# Reading a Nanobody Interface on a DUF3892 Domain

The target is a DUF3892 domain-containing protein from Lactobacillaceae, possibly shown as one domain of a longer chain.

Target sequence: MSENVFFNPGQAVASSFDYHEAYVAAKIYRQKNNHELLLVQEKGTGKPYYVFDAAATKDNNQPTKNYHLVNRLK

The binder is a nanobody, a single antibody domain that usually binds through three loops, CDR1 to CDR3. Residues are numbered sequentially along the chain shown.

Starting binder sequence: QVQLQESGGGLVQAGGSLRLSCAASGSISSFDFLGWYRQAPGKEREFVAAIIKGGNDEYADSVKGRFTISRDNAKNTVYLQMNSLKPEDTAVYYCAVVKYNNLFKFYWGQGTQVTVSS

Predicted starting complex, target first:
């Protein structure tokens, strides 16, 4: 799935170059907080995976980055 | 710092069984994720099974009904019971545990070889 999403990078709850580590972190965070999480990757080659809370508040004073949605944990 | 040591691997005939153990150097009762991954030669590492704190145990589709993950908190050990083994299960099996205290800390074992002959 190649959905684009925008988040402030500082809002990430976890990151890893290893997809499985990012996915496990998302599962743990989801289980503890019961929040929908998005596992995403920056555009480009060799970029890390990031995990965001789907409801993360965007700070209008901070830049966002465009990410590809890799997985959604509801 | 947590260290993990896998054991119980070996050579087994198709249809056979093995039980893998992952001994941790510290308490596993507080870990948020206890799991097994595997990697066959020339392939990507893949998920096998996990115990998730507060959640259901999870299994890869390819092992459901054949493999069972369990733990013994008193021995600080995670187990993978592997039944009805197939040649396709041949891989190095890695234990992984994860602790979350404001930061995620991932701990991986060094792996144990499982070889299933036809």
């Amino acid at each position: 799935m190649s959905e684009n999403v925008f988040f402030n990078p500082g809002q990430a709850v976890a990151s890893s170059f290893d997809y499985h580590e990012a996915y496990v972190a998302a599962k743990i965070y989801r289980q503890k907080n019961n929040h929908e999480l998005l596992l995403v990757q920056e555009k480009g080659t060799g970029k890390p995976y990031y995990v965001f809370d789907a409801a993360a508040t965007k700070d209008n004073n901070q830049p966002t980055k465009n990410y590809h949605l890799v997985n959604r944990l509801k | 710092q947590v260290q993990l040591q896998e054991s119980g691997g070996g050579l087994v005939q198709a249809g056979g069984s093995l039980r893998l153990s992952c001994a941790a150097s510290g308490s596993i009762s507080s870990f948020d994720f206890l799991g097994w991954y595997r990697q066959a030669p020339g392939k990507e590492r893949e998920f096998v099974a996990a115990i998730i704190k507060g959640g259901n145990d999870e299994y890869a589709d390819s092992v459901k009904g054949r493999f069972t993950i369990s733990r013994d908190n008193a021995k600080n050990t995670v187990y993978l019971q592997m039944n009805s083994l197939k040649p396709e299960d041949t891989a190095v099996y890695y234990c992984a545990v994860v602790k979350y205290n404001n930061l995620f800390k991932f701990y991986w074992g060094q792996g144990t070889q499982v070889t299933v002959s036809s």

No binder described here has been made or tested; the structures and the effects on binding are all computed.

The modelled site centers on a target helix. Its Val24, Ala25 and Ile28, with Ala14 from a nearby strand, form a nonpolar patch. Around it sit Glu21 and three residues toward the far end: Lys27, Gln31 and Lys32. In the starting binder, Phe33, Val98, Phe104 and Phe106 cover the patch, while Asp32 and Glu58 pair with Lys32 and Lys27.

Each mutant below is compared with the parent sequence, the best design so far. Its substitutions carry forward only if it is predicted to bind better.

## The charged rim and the nonpolar patch

The first mutant pairs CDR1 with CDR2: p.Asp32Tyr + p.Lys53Glu. The change is predicted to hurt binding badly. In the parent, the binder's Asp32 packs against the target's Ile28 and forms a salt bridge with Lys32, while Lys53 only grazes Gln31. The mutant's pose is too uncertain to read new contacts. A likely factor is that tyrosine cannot replace aspartate's negative charge beside Lys32.

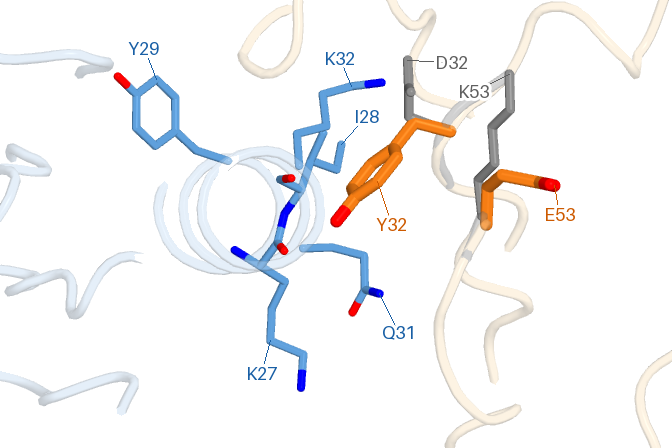
Close-up of p.Asp32Tyr + p.Lys53Glu laid onto the parent's pose, with the old side chains gray, the new ones orange, and target residues Lys27, Ile28, Tyr29, Gln31 and Lys32 blue. In every panel, a dashed line is a polar contact in that particular model; the text goes by what most predictions agree on, which may be fewer bonds.

The next mutant moves mostly to CDR3, with p.Lys53Leu + p.Phe104Glu + p.Phe106Lys. If the binder is given these substitutions, it will likely bind the target worse. Phe104 packs on the target's Ala14, Ala25 and Ile28, and Phe106 on Glu21 and Val24. No reliable pose replaces those contacts. Placing two charged side chains against a largely nonpolar surface is a plausible cause, though Leu53 changes too.

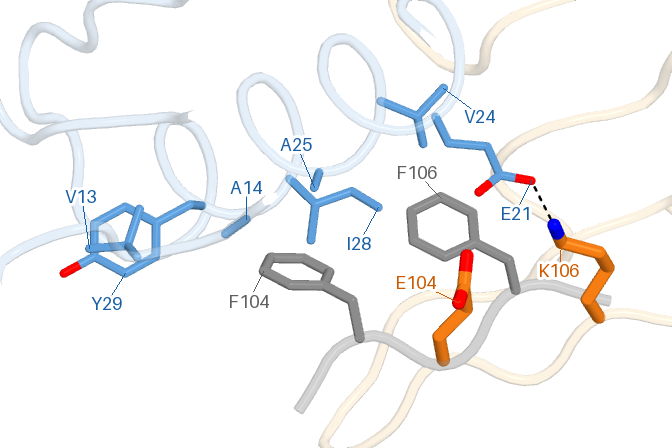
Close-up of p.Phe104Glu + p.Phe106Lys, with target residues including Val13, Ala14, Glu21, Val24, Ala25 and Ile28.

Now take p.Phe33Glu + p.Val98Ala + p.Phe106Met. Predicted binding of the target by this binder deteriorates. Phe33 and Val98 both pack on the target's Val24 and Ile28, and Phe106 covers Val24 from CDR3. The mutant's own contacts are unresolved. The charge on Glu33, facing two nonpolar residues, probably contributes; the model cannot separate it from the other two changes.

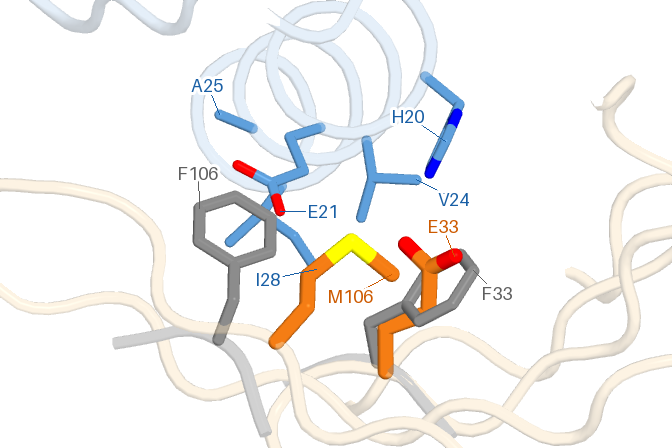
Close-up of p.Phe33Glu + p.Phe106Met, with target residues His20, Glu21, Val24, Ala25 and Ile28.

Another mutant joins CDR2 and CDR3: p.Ile52Gln + p.Phe104Lys. Per the model, binding relative to the parent sequence moves downward. Ile52 makes only slight contact with the target's Lys27, whereas Phe104 packs on Ala14, Ala25 and Ile28. The new interface cannot be placed with confidence, but a lysine is a poor chemical match for that nonpolar trio, which may explain much of the loss.

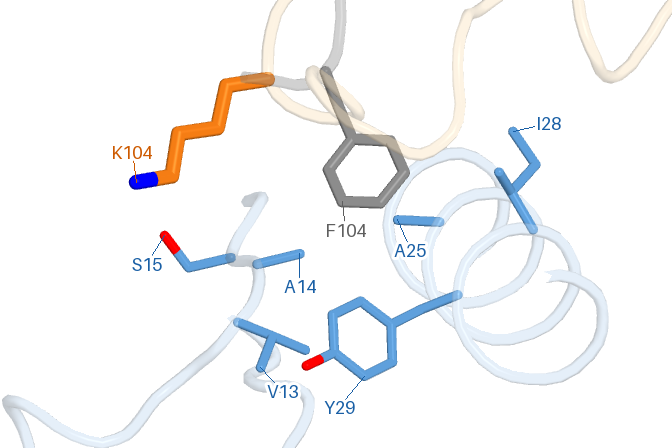
Close-up of p.Phe104Lys laid onto the parent's pose, with target residues including Val13, Ala14, Ala25, Ile28 and Tyr29.

## Around Lys32

Two binder residues near the target's Lys32 change in p.Asp32Trp + p.Tyr100Gln. The change is predicted to hurt binding. Asp32 supplies the salt bridge to Lys32, and Tyr100 packs on the same lysine. What the new side chains do is unclear from the model. The substitutions remove both a negative charge and an aromatic ring, so weaker engagement of Lys32 is a reasonable inference.

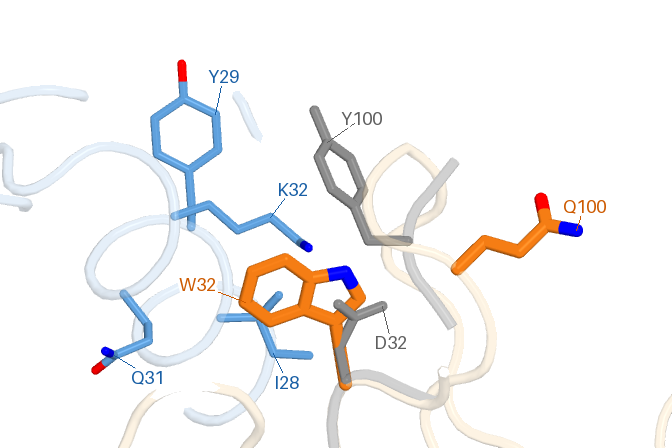
Close-up of p.Asp32Trp + p.Tyr100Gln laid onto the parent's pose, with target residues Ile28, Tyr29, Gln31 and Lys32.

The same region is altered by p.Gly54Ser + p.Tyr100Arg. If the binder is given this pair, it will likely bind the target worse. Gly54, in CDR2, makes a backbone hydrogen bond to the target's Gln31, while Tyr100 packs on Lys32. The model offers no trustworthy view of either replacement. Arg100 would bring a positive charge toward an already positive lysine, a likely but unisolated cause.

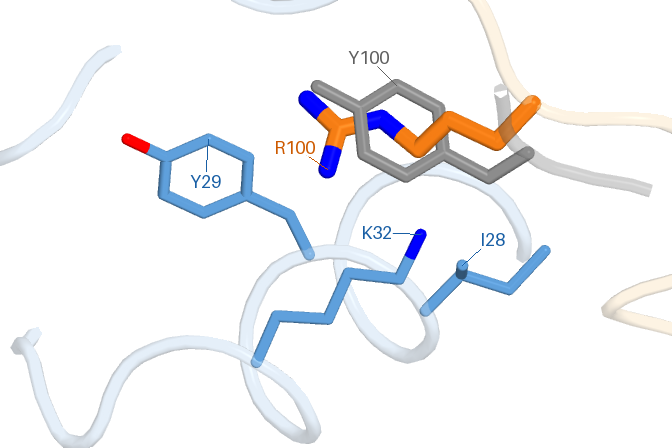
Close-up of p.Tyr100Arg, with target residues Ile28, Tyr29 and Lys32.

## The CDR2 edge

The next mutant is p.Gly55Leu + p.Lys99Arg. Predicted binding of the target by this binder improves, and both substitutions enter the parent sequence. Gly55 hardly meets the target's Gln31; Leu55 packs on it. Residue 99 has no steady contact before or after. Elsewhere, Tyr100 gains packing on Tyr29 and a hydrogen bond to Asn33, while Val98 loses its packing on Val24 and Ile28. The larger side chain at 55 plausibly helps, although the surrounding loops shift as well.

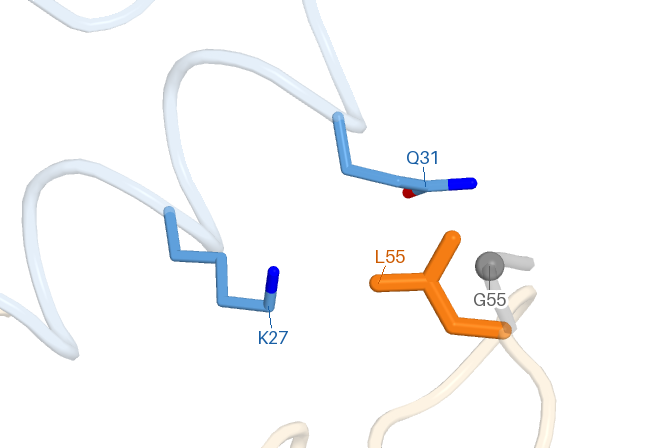
Close-up of p.Gly55Leu, with target residues Lys27 and Gln31.

From this new parent comes p.Leu55Met + p.Phe106Ile. Per the model, binding relative to the parent sequence moves sharply downward. Leu55 packs on the target's Gln31, and Phe106 on Glu21 and Val24. The mutant's contacts cannot be read reliably. Isoleucine stays nonpolar but is smaller than phenylalanine and lacks its ring, so poorer coverage around Val24 is one possible explanation.

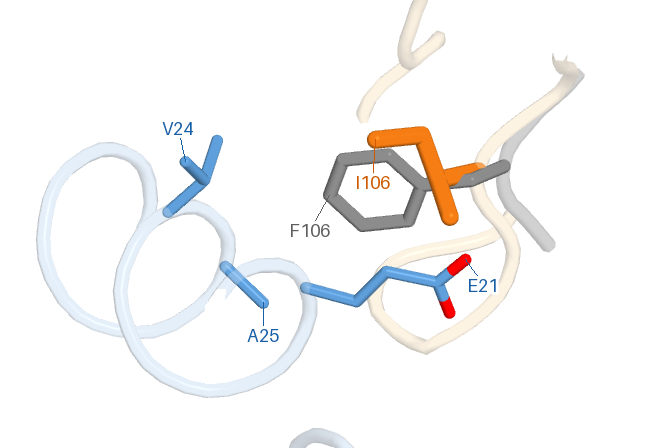
Close-up of p.Phe106Ile laid onto the parent's pose, with target residues Glu21, Val24 and Ala25.

Two CDR2 positions change in p.Leu55Tyr + p.Glu58Arg. The change is predicted to hurt binding severely. Besides Leu55's packing on Gln31, the parent has a salt bridge between the binder's Glu58 and the target's Lys27. No dependable pose shows what follows. Arg58 replaces attraction with likely repulsion, a simple explanation that still leaves the effect of Tyr55 unknown.

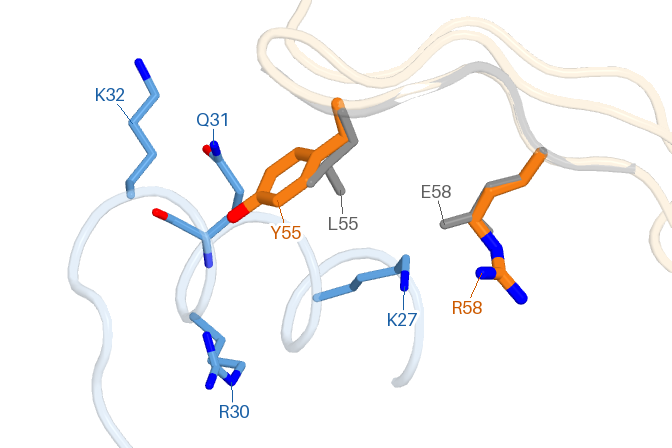
Close-up of p.Leu55Tyr + p.Glu58Arg laid onto the parent's pose, with target residues Lys27, Arg30, Gln31 and Lys32.

Next is p.Ile52Phe + p.Asn101Ser. If the binder is given these substitutions, it will likely bind the target better, so both carry forward. Ile52 packs on the target's Lys27; Phe52 keeps that contact and adds Ile28. Residue 101 makes no steady contact in either version. The larger aromatic side chain probably accounts for the wider CDR2 contact, though the two changes are not tested apart.

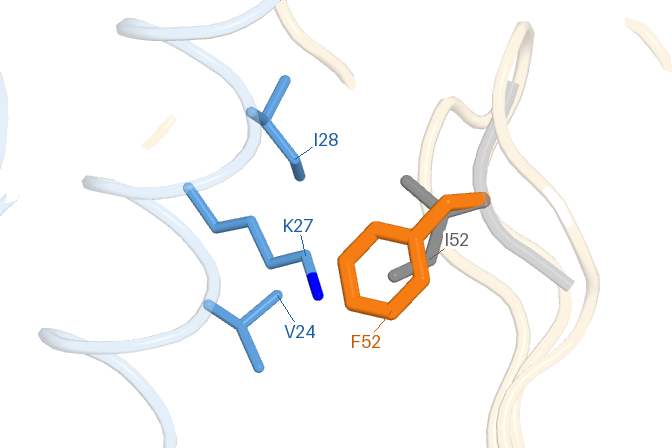
Close-up of p.Ile52Phe, with target residues Val24, Lys27 and Ile28.

## The CDR3 aromatics

The next mutant is p.Phe33His + p.Tyr100Phe + p.Phe106Thr. Predicted binding of the target by this binder deteriorates greatly. In the parent, Phe33 packs on the target's Val24, and Phe106 on Glu21 and Val24. Tyr100 packs on Ile28, Tyr29 and Lys32 and hydrogen-bonds to Asn33. The replacement contacts are not resolved. Small, polar Thr106 likely covers Val24 less well, but this mutant alone cannot assign blame.

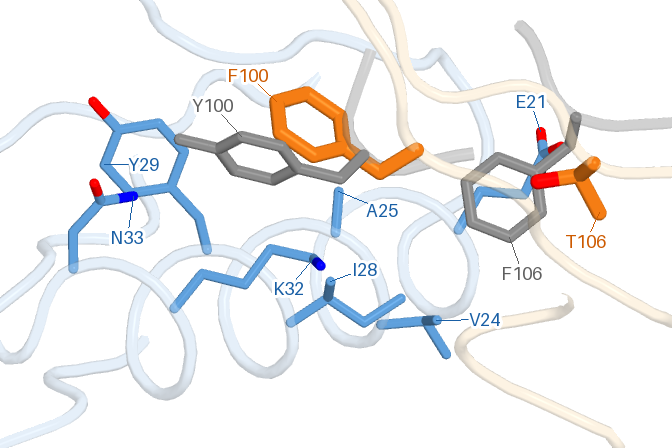
Close-up of p.Tyr100Phe + p.Phe106Thr, with target residues including Glu21, Val24, Ile28, Tyr29, Lys32 and Asn33.

One of those substitutions returns in different company: p.Val98Ala + p.Tyr100Phe + p.Leu103Met. Per the model, binding relative to the parent sequence moves upward, and all three changes are kept. Phe100 packs on the target's Ala14, Ala25, Ile28 and Tyr29, and its backbone hydrogen-bonds to Lys32; the side chain's former link to Asn33 is gone. Met103 loses Leu103's packing on Ala25, Ile28 and Tyr29, while residue 98 still touches the helix only lightly. Phe104 shifts from Val13 and Ala14 toward Glu21, Val24 and Ala25, and Arg45 loses a salt bridge with Asp18. Losing tyrosine's hydroxyl may suit residue 100 to this nonpolar patch.

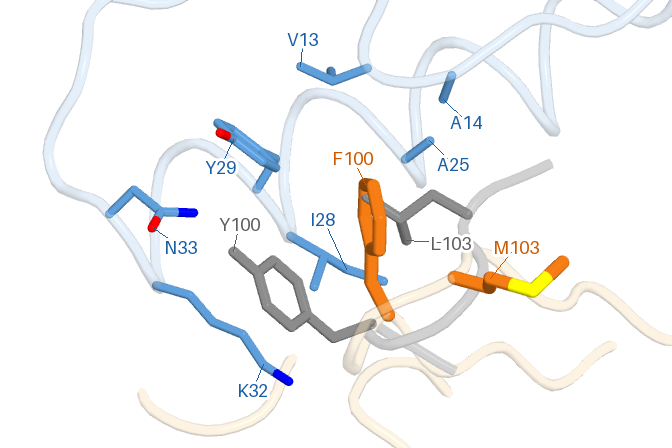
Close-up of p.Tyr100Phe + p.Leu103Met, with target residues including Ala14, Ala25, Ile28, Tyr29, Lys32 and Asn33.

All three binding loops change in p.Phe33Met + p.Phe52Asp + p.Phe100Gln. The change is predicted to hurt binding severely. Phe33 packs on the target's Val24, Phe52 on Val24, Lys27 and Ile28, and Phe100 on the patch from Ala14 to Tyr29. The model does not settle on a clear replacement interface. Exchanging two of these rings for polar side chains probably costs nonpolar contact, but the shares are unknown.

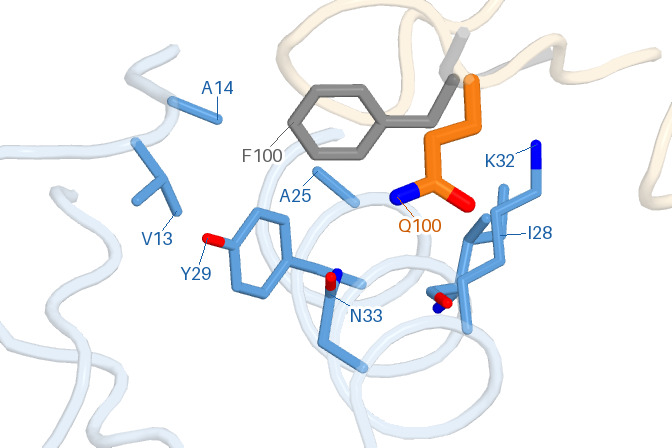
Close-up of p.Phe100Gln laid onto the parent's pose, with target residues including Ala14, Ala25, Ile28, Tyr29 and Lys32.

## Where CDR2 and CDR3 meet the helix

The next mutant is p.Leu55Asp + p.Ser101Ile + p.Phe104Trp. If the binder is given this trio, it will likely bind the target far worse. Leu55 packs on the target's Gln31, Ser101 lightly touches Lys32, and Phe104 packs on Glu21, Val24 and Ala25. New contacts remain uncertain. Tryptophan keeps aromatic character at 104 but is bulkier, so a poor fit there is possible.

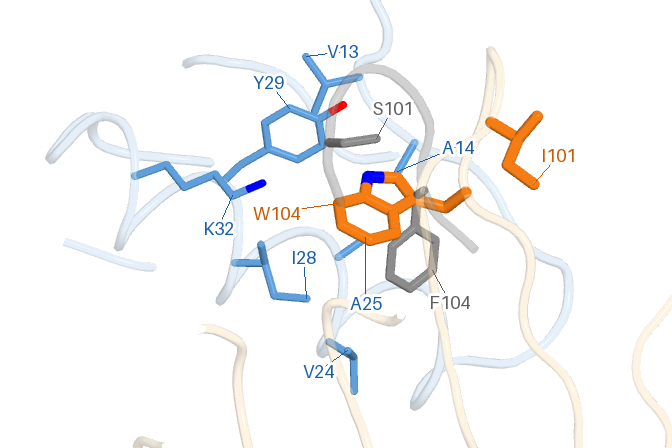
Close-up of p.Ser101Ile + p.Phe104Trp, with target residues including Ala14, Val24, Ala25, Ile28 and Lys32.

Positions 55 and 101 change again in p.Leu55Ser + p.Ser101Asp. Predicted binding of the target by this binder remains comparable, so the parent sequence stays in place. Ser55 barely reaches the target's Gln31, giving up leucine's packing, while Asp101 gains a salt bridge with Lys32. The new charge pair may offset the lost contact, though the two effects are not separated.

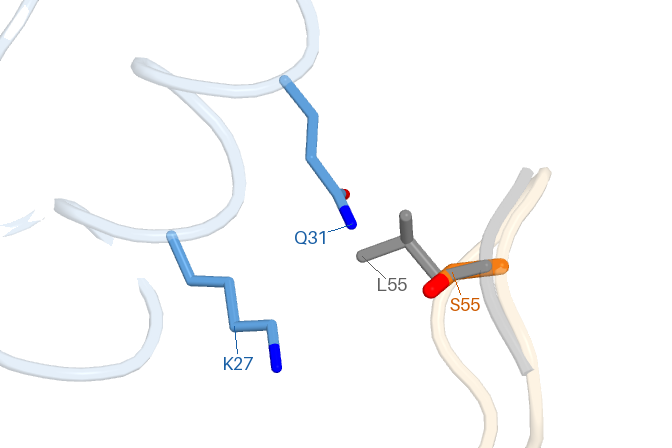
Close-up of p.Leu55Ser, with target residues Lys27 and Gln31.

Then comes p.Ser101Arg + p.Phe104Ser. Per the model, binding relative to the parent sequence moves sharply downward. Ser101 has only light contact with the target's Lys32, but Phe104 packs on Glu21, Val24 and Ala25. The altered interface is not reliably resolved. Arg101 may repel Lys32, and Ser104 is too small to match phenylalanine's coverage; either or both could contribute.

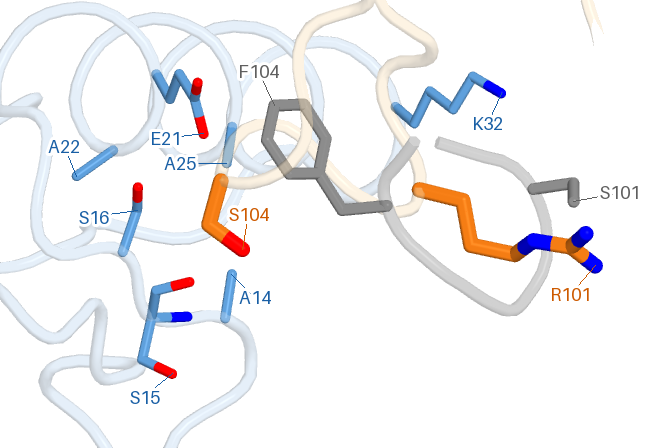
Close-up of p.Ser101Arg + p.Phe104Ser laid onto the parent's pose, with target residues including Ala14, Glu21, Ala25 and Lys32.

## The resulting interface

The parent sequence at this point is the best design overall. It combines p.Ile52Phe, p.Gly55Leu, p.Val98Ala, p.Lys99Arg, p.Tyr100Phe, p.Asn101Ser and p.Leu103Met. It is predicted to bind far better than the starting binder, with moderate confidence in the modelled interface.

Final binder sequence: QVQLQESGGGLVQAGGSLRLSCAASGSISSFDFLGWYRQAPGKEREFVAAIFKGLNDEYADSVKGRFTISRDNAKNTVYLQMNSLKPEDTAVYYCAVARFSNMFKFYWGQGTQVTVSS

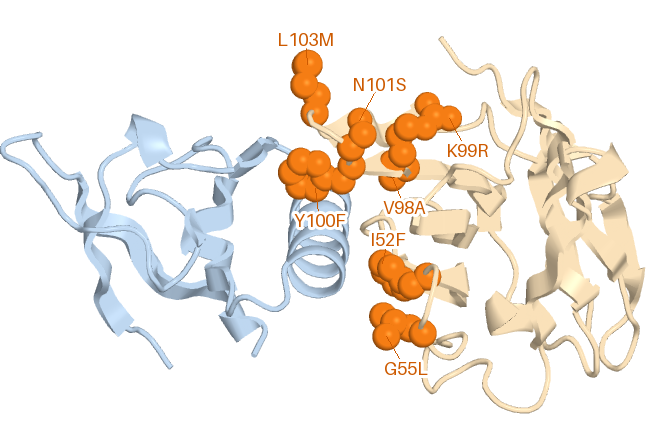
The whole final complex, with the target pale blue, the binder pale orange, and the side chains that differ from the start shown as orange spheres.

## What this target wants from a binder

The predictions favor a mostly aromatic surface over the helix's nonpolar face. Phe33, Phe104 and Phe106 are the most consistent anchors: every mutant that replaces any of them is predicted to bind worse, including those with nonpolar substitutes. Because other residues always change too, this is a strong pattern rather than proof for each position. At 52 and 100, phenylalanine appears in the improved designs, while the polar or charged replacements tried there accompany losses.

Around this core, the predictions favor negative charge facing the target's lysines. Asp32 pairs with Lys32 and Glu58 with Lys27, and the mutants that remove either are predicted to bind worse. Asp101 can also pair with Lys32, without a net gain in the combination tried. Arginine at 58, 100 or 101 is best avoided near these lysines.

Position 55 is less settled. Leucine brings useful packing on Gln31, yet serine is tolerated alongside Asp101. Alanine at 98 is acceptable in the best design. Tyr37, Arg45 and Trp108 also contact the target, but they are never varied, so their importance remains open.